Reshaping a nanobody against an endosialidase

The target is an endosialidase from Eubacteriales, possibly just one domain of it.

Target sequence: MSVVKELIRTDQDGTISFGNYELTKKTKLTDYEFKGDLYKIKTYNEITRLEKNDNLLYESVPGTAVTELDVNDTKVSYKISGNGNVSVTMGMQDDTEYRVVIDGVVAGHIKTSMGGKLSFSVELTEGKEAAVEIDVVG

Starting nanobody, numbered sequentially along the chain: QVQLQESGGGLVQAGGSLRLSCVASGRIDSTWPRVWFRQAPGKERKFVAAILEDVPVYAESVKGRFTISRDNAKNTVHLQMNSLKPEDTAVYYCHSHLTGSDDEYWGKGTQVTVSS

The two are predicted to dock like this:
């Protein structure tokens, strides 16, 4: 489980990896193009934030690294790592119920408001990663 | 445009308690966490606690001793710090986001000093 030293990359399977929580200063990369979308990453030990086309996709407090991010209309999945417990906020659809699963355990069913923001916590141990799956319900 | 102001810091003996407050002078998006960080002299600023929708998250080093809470009517977040230790000595900062903005906001900090 490694931070993404180049801040953001795409892998051959079409997933995106991003974030470097080892950095001590806020570091940004803008205009990263993948499949017609533009991504912006801001990352360091205090925050990791990924935007797609100027909209929030992912933010954590404190900073994290994310690998294997796969986003489609009904599901988001990724692996997350960091130095301890984190608060994660995802940019999702408005007024939509989601099931959040962390390491195979249902963490909750959460309905977003008109802002589309979905927030939950992940308990992380240094050197370990957790698998996150988010599915649309009903 | 949004300003965050911390208060409630001070000097306290080990084992004592302090209650910090952070008042926001503008609209805070309630769908974002309200967060406390702290910075000890010569160290990196570190996460302490966050609260979203009345669900808190704590750094392992403060779990069981600190309690975060919020009062949305007063646009305020609190940090109750009990069983304080010298290693809790730091400047404590609150942090928030605005709706629809890249900007994140930090307070100027409040000093907490725990003497042995």
């Amino acid at each position: 489980m490694s931070v993404v030293k180049e801040l953001i990359r795409t892998d051959q399977d079409g997933t995106i990896s991003f974030g470097n929580y080892e950095l001590t200063k806020k570091t940004k990369l803008t205009d990263y193009e993948f499949k017609g979308d533009l991504y912006k990453i801001k990352t360091y030990n205090e925050i990791t934030r990924l935007e797609k086309n100027d909209n929030l996709l992912y933010e954590s407090v404190p900073g994290t690294a994310v690998t294997e991010l796969d986003v489609n209309d009904t599901k988001v999945s990724y692996k997350i790592s960091g130095n301890g417990n984190v608060s994660v906020t995802m940019g999702m659809q408005d007024d939509t119920e989601y099931r959040v699963v962390i390491d195979g355990v249902v963490a909750g069913h959460i309905k977003t408001s008109m802002g589309g923001k979905l927030s939950f916590s992940v308990e992380l141990t240094e050197g370990k990663e957790a698998a996150v799956e988010i599915d649309v319900v009903g | 445009q949004v300003q965050l102001q911390e208060s409630g810091g001070g000097l306290v003996q080990a084992g004592g308690s302090l209650r910090l407050s952070c008042v926001a002078s503008g609209r805070i998006d309630s769908t974002w966490p309200r967060v406390w960080f702290r910075q000890a002299p010569g160290k990196e600023r570190k996460f302490v606690a966050a609260i979203l929708e009345d669900v808190p998250v704590y750094a392992e080093s403060v779990k069981g001793r600190f309690t975060i809470s919020r009062d949305n009517a007063k646009n305020t977040v609190h940090l109750q710090m009990n069983s304080l230790k010298p290693e809790d000595t730091a400047v404590y900062y609150c942090h928030s986001h605005l709706t629809g903005s890249d900007d994140e906001y930090w307070g100027k900090g409040t000093q907490v000093t725990v003497s042995s």

The nanobody lies against the target's strands and adjoining loops. Its Val35, Phe37 and Phe47 gather around target Val61, CDR2 runs along target Asn85, Ser119 and Ser121, and CDR3 faces a charged patch containing target Lys26 and Lys42. All structures and binding outcomes here are computed estimates, and none has been measured. Each mutant is made from, and compared with, the best design so far.

1. Problem: What does L52D/D102F do, when the binder's Leu52 rests against target Ser119 and its Asp102 sits near the like-charged target Glu51? Solution: Predicted affinity falls sharply. No reliable pose emerges, so the contacts cannot say which substitution is responsible.

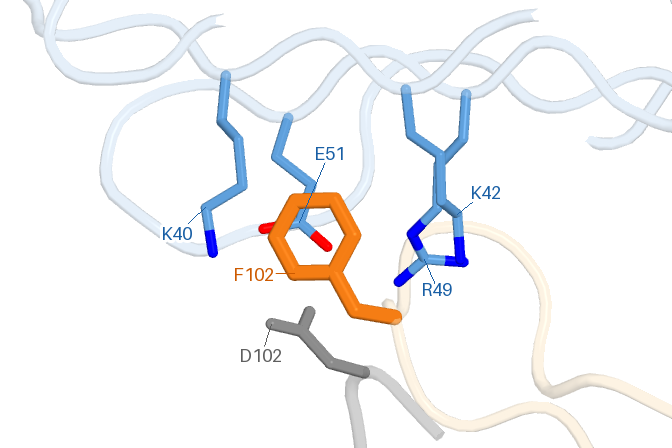
D102F, overlaid on the earlier pose near target Lys42, Arg49 and Glu51, with the old side chain gray, the new one orange and target residues blue. Here and below, any dashes link polar atoms that lie close in one sampled model; the discussion ignores those that don't recur across predictions.

2. Problem: How about L52Y/D102R at the same positions? Solution: This mutant comes out far behind in the prediction, with no dependable placement. Arginine could complement target Glu51, but target Lys42 and Arg49 may repel it.

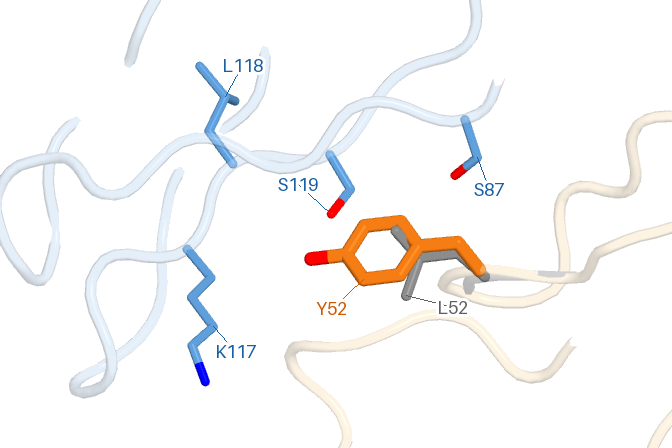
L52Y, overlaid on the earlier pose beside target Ser87, Lys117 and Ser119.

3. Problem: What follows from V35L/L52I/S101E, where Val35 touches target Val61, Leu52 meets target Ser119 and Ser101 grazes target Arg49? Solution: It is predicted to bind much worse, and its pose is uncertain. Even conservative swaps may disturb a close fit, though the cause is unresolved.

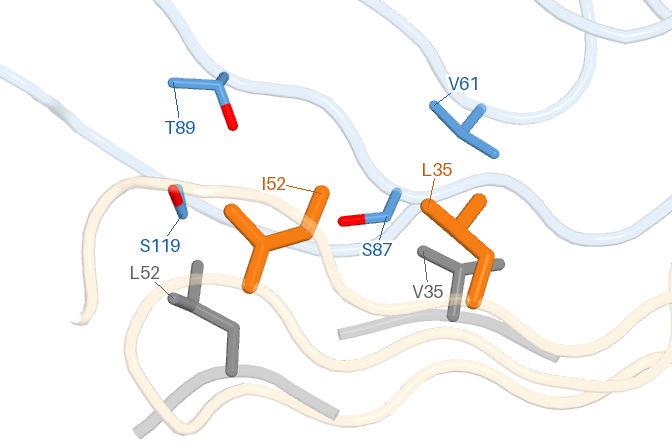
L52I and V35L with target Val61, Ser87 and Ser119.

4. Problem: How does P56L/T99P/S101D fare, given that Pro56 and Thr99 have no lasting target contact and Ser101 only brushes target Arg49? Solution: Predicted affinity rises, and all three substitutions are kept. Pro99 lightly touches target Arg49 and Lys117, Asp101 grazes target Lys42, and Leu56 stays free. The binder's Val55 gains contact with target Ser119 and Phe120, and its Glu53 hydrogen-bonds to target Ser113. Proline may stiffen CDR3 while aspartate suits the positive surroundings.

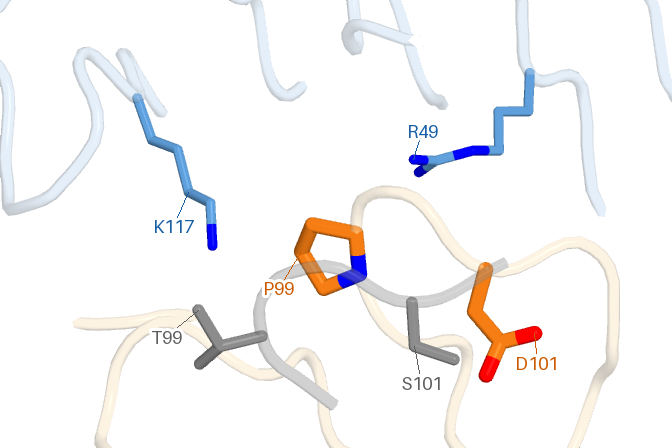
S101D and T99P near target Arg49 and Lys117.

5. Problem: What about V55H/Y58N, with Val55 lying along target Ser119, Phe120 and Ser121, and Tyr58 bonding through its backbone to target Asn85? Solution: The prediction puts it far behind. Asn58 keeps the backbone bond, but His55 retains only target Ser119, and the binder's Glu60 loses its hydrogen bond to target Asn85. Compact valine probably fits this strand better.

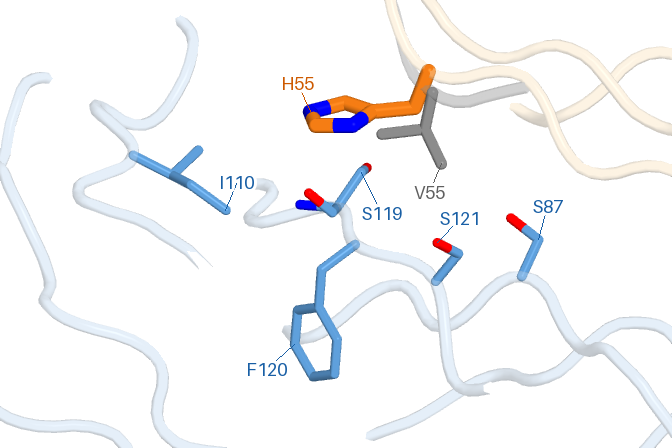
V55H beside target Ser119, Phe120 and Ser121.

6. Problem: What happens with V35D/G100I, where Val35 meets target Val61 and Gly100 skims target Arg49 and Glu51? Solution: Predicted affinity drops steeply, leaving no trustworthy pose. Burying a charge against valine could be costly, as could losing glycine's flexibility.

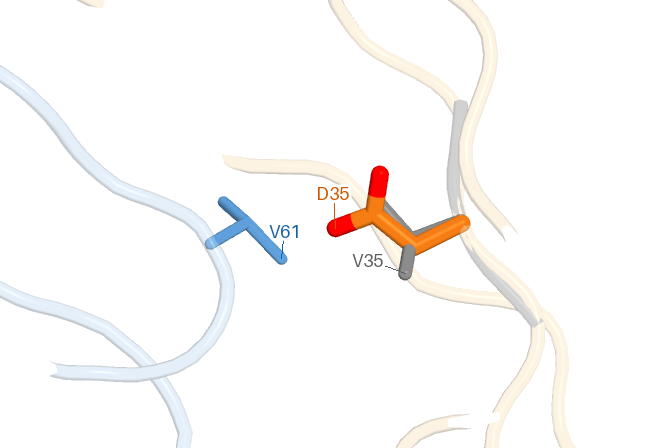
V35D, overlaid on the earlier pose next to target Val61.

7. Problem: Consider L52S/V57I/E104Y. Leu52 touches target Ser119, Val57 covers target Asn85 to Ser87 and Ser121, and Glu104 pairs with target Lys26 and hydrogen-bonds to target Tyr44, though close to acidic target Glu46. What results? Solution: The mutant is predicted to bind far worse and cannot be placed reliably. Removing the acid that pairs with lysine is one plausible cause.

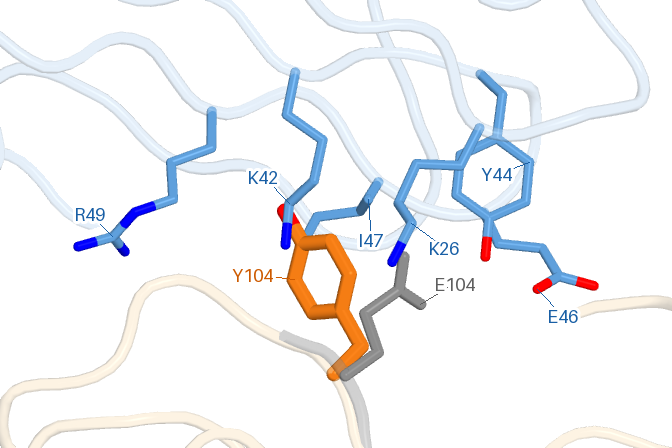
E104Y, overlaid on the earlier pose among target Lys26, Lys42, Tyr44 and Glu46.

8. Problem: Where does P33Q/V57Q lead, when Pro33 just reaches target Glu59 and Val57 lies over target Asn85 to Ser87 and Ser121? Solution: It lands well behind in the prediction, without a convincing pose. Long, polar glutamine may be a poor replacement for the closely fitted Val57.

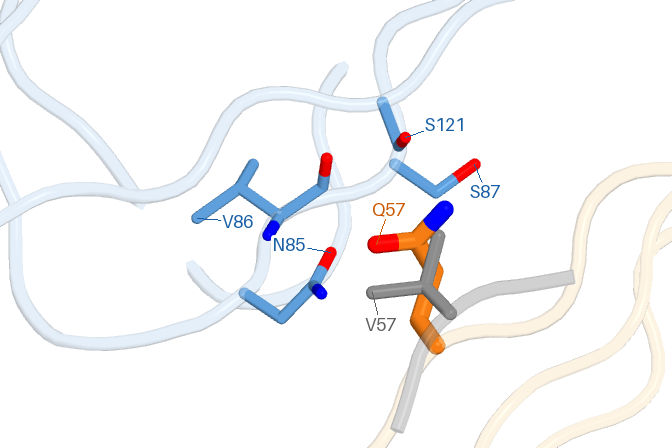
V57Q with target Asn85, Val86, Ser87 and Ser121.

9. Problem: What does H97L/L98D/G100R change, given His97's hydrogen bond to target Glu59 and the light contact of Leu98 and Gly100 with target Arg49? Solution: It is predicted to bind worse. Leu97 trades the bond for contact with target Ile47, while Asp98 and Arg100 touch the target only faintly. CDR3 gains backbone bonds, but the binder's Phe37 and Phe47 leave target Val61 and its Leu52 leaves target Ser119, suggesting an unfavorable shift.

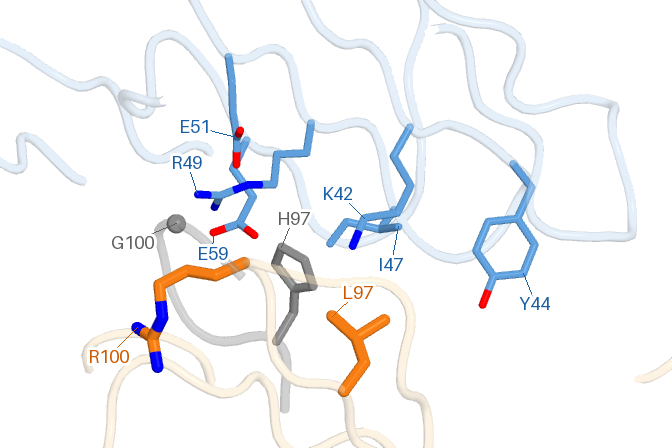
H97L and G100R near target Ile47, Arg49, Glu51 and Glu59.

10. Problem: And L52Q/L56I, with Leu52 against target Ser119 and the binder's Leu56 making no steady contact? Solution: Predicted affinity climbs sharply, and both substitutions carry forward. Gln52 hydrogen-bonds to target Thr89 and Ser119, while Ile56 stays clear. Glutamine's reach and amide plausibly suit these hydroxyls, although neither substitution is tested alone.

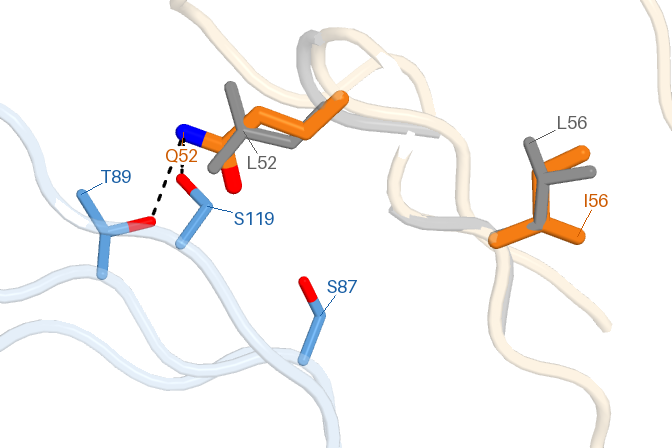
L52Q and L56I with target Ser87, Thr89 and Ser119.

11. Problem: How does T31M/E53S do, where Thr31 hydrogen-bonds to target Lys117 and Glu53 brushes target Ser113? Solution: It comes out far behind in the prediction. Met31 touches the lysine without that bond, and Ser53 has no stable contact. The binder's Trp32 also loses target Lys117, and its Glu104 stops nestling against target Tyr44, so the damage may be distributed.

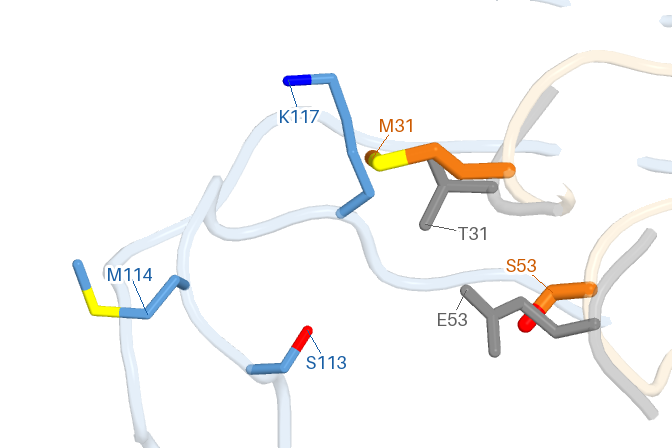
T31M and E53S near target Ser113, Met114 and Lys117.

12. Problem: What of Q52T/E53R/D101E, when Gln52 bonds to target Thr89 and Ser119, Glu53 grazes target Ser113 and Asp101 grazes target Lys42? Solution: Predicted affinity falls. Arg53 gains a hydrogen bond to target Ser113, but Thr52 merely skims target Ser87 and Ser119, Glu101 loses contact, and the binder's Thr31 loses its bond to target Lys117. Threonine is probably too short to replace glutamine.

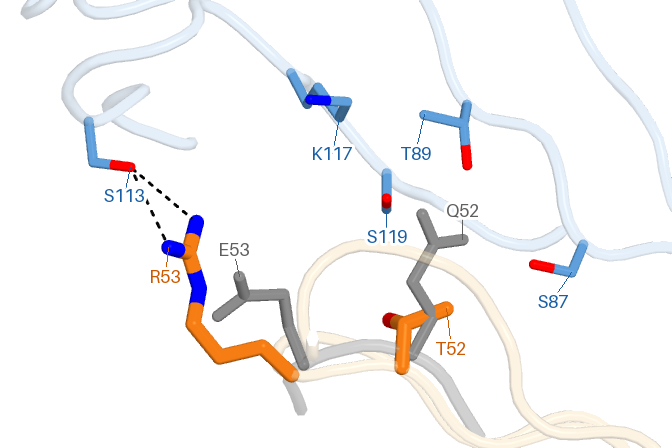
Q52T and E53R with target Thr89, Ser113 and Ser119.

13. Problem: What comes of A59L/E104M, with Ala59 lightly touching target Asn85 and Glu104 now bonded to target Lys42 and Tyr44? Solution: The mutant is predicted to bind much worse. Leu59 loses contact, Met104 only brushes target Ile47 and Arg49, and the binder's Asp102 loses a salt bridge to target Lys28. This lysine-rich patch seems to need acidic partners.

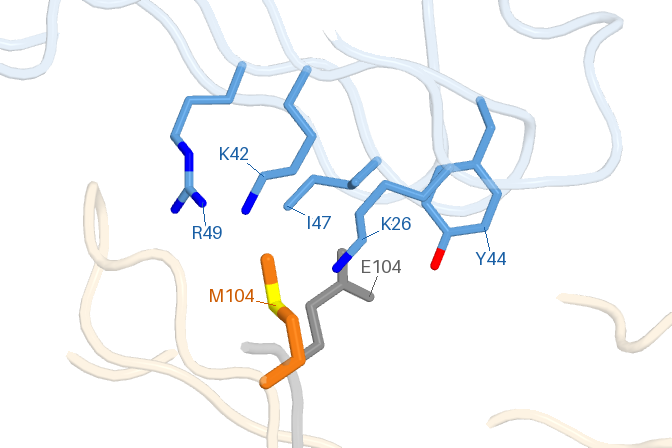
E104M among target Lys26, Lys42, Tyr44, Ile47 and Arg49.

14. Problem: How does W32D/V55S compare, where Trp32 leans on target Lys117 and Val55 on target Ser119 and Phe120? Solution: It falls behind in the prediction. Asp32 forms a salt bridge with the lysine, but the binder's Thr31 loses its bond there, and Ser55 gives up target Phe120. An exposed ion pair may not repay the lost hydrophobic contact.

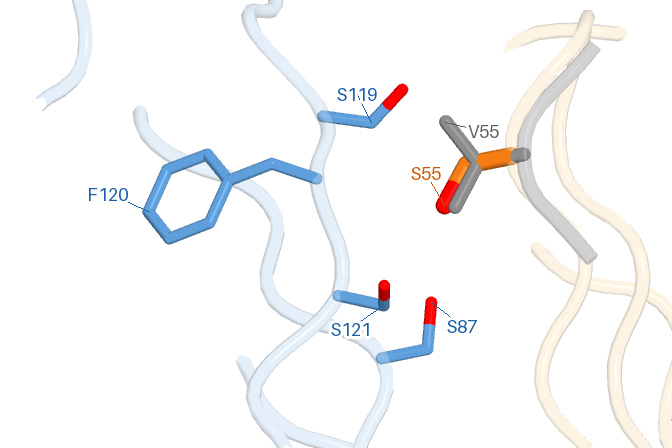
V55S beside target Ser119, Phe120 and Ser121.

15. Problem: What does P33M/E53D bring, given Pro33's faint contact with target Glu59 and Val61, and Glu53's with target Ser113? Solution: It comes out far ahead in the prediction, and both substitutions stay. Met33 settles against target Val61 and Ser87, while Asp53 makes no steady contact. CDR3 gains backbone bonds to target Glu59 and Arg49, and its Pro99 meets target Thr89, although the binder's Thr31 and Trp32 release target Lys117. Methionine may fill a gap and help reseat the loops.

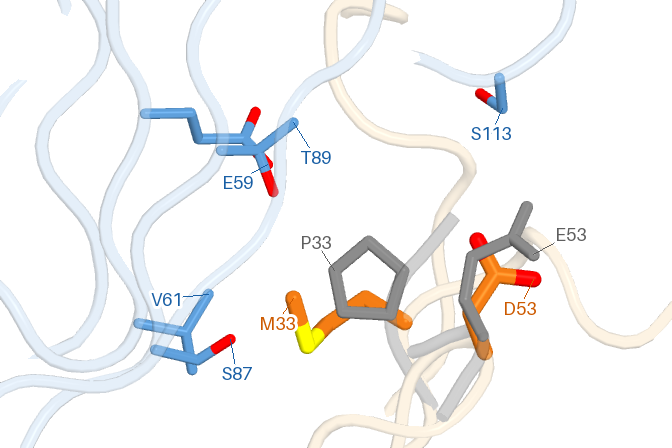
P33M and E53D with target Glu59, Val61, Ser87 and Ser113.

16. Problem: What about V55W/Y58H, with Val55 along target Ser119 to Ser121 and Tyr58's backbone bonded to target Asn85? Solution: Predicted affinity drops heavily. His58 preserves the bond, but Trp55 misses target Ser121 and the binder's Met33 loses target Val61. The bulky ring may push the nanobody out of position.

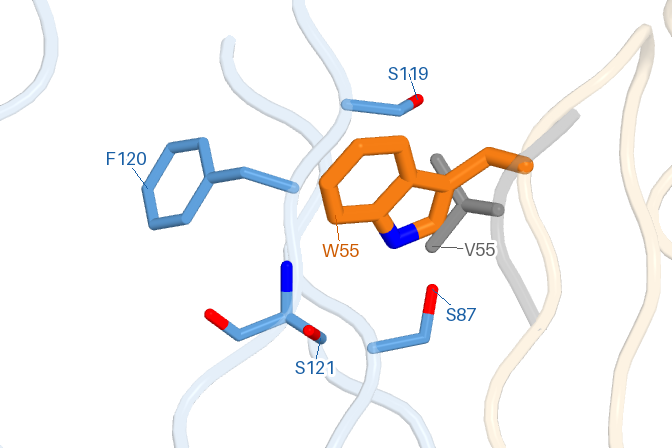
V55W beside target Ser119, Phe120 and Ser121.

17. Problem: How does H97W/D102N fare, when His97 hydrogen-bonds to target Glu59 and Asp102 forms salt bridges with target Lys28, Lys42 and Arg49? Solution: It is predicted to bind far worse, with no credible pose. Asparagine removes the charge behind those bridges, and tryptophan may crowd the site.

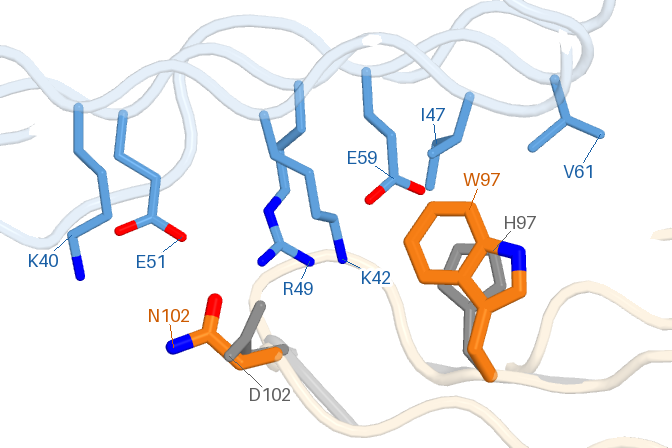
H97W and D102N, overlaid on the earlier pose near target Lys42, Arg49 and Glu59.

The best design overall is mutant 15, which carries P33M/L52Q/E53D/P56I/T99P/S101D. It has a confidently modelled interface and is predicted to bind far better than the start.

Final sequence: QVQLQESGGGLVQAGGSLRLSCVASGRIDSTWMRVWFRQAPGKERKFVAAIQDDVIVYAESVKGRFTISRDNAKNTVHLQMNSLKPEDTAVYYCHSHLPGDDDEYWGKGTQVTVSS

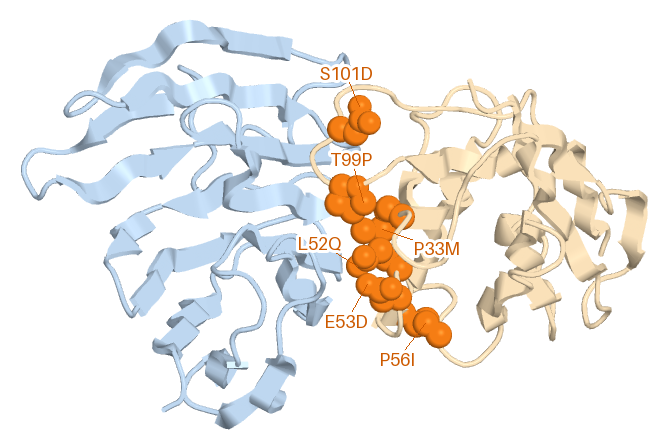
The final complex, with the target pale blue, the binder pale orange and side chains that differ from the start as orange spheres.

What does this target want? The predictions favor hydrophobic side chains around target Val61, supplied by the binder's Met33, Val35 and Phe47. In CDR2, they favor compact valines at 55 and 57, a glutamine at 52 that reaches target Ser119, and a backbone bond from position 58 to target Asn85. In CDR3, they favor His97 against target Glu59, the Pro99-Gly100-Asp101 stretch, and acids at 102 and 104 facing target Lys26, Lys28, Lys42 and Arg49. The framework's Arg45 and Lys63 add salt bridges to target Glu46 and Glu123, while contact with target Lys117 appears dispensable.

The predictions argue against removing the acids at 102 and 104, placing charge at 35, shortening Gln52, or swapping Val55 for something bulky or polar. Because every mutant combines substitutions, these preferences remain inferences.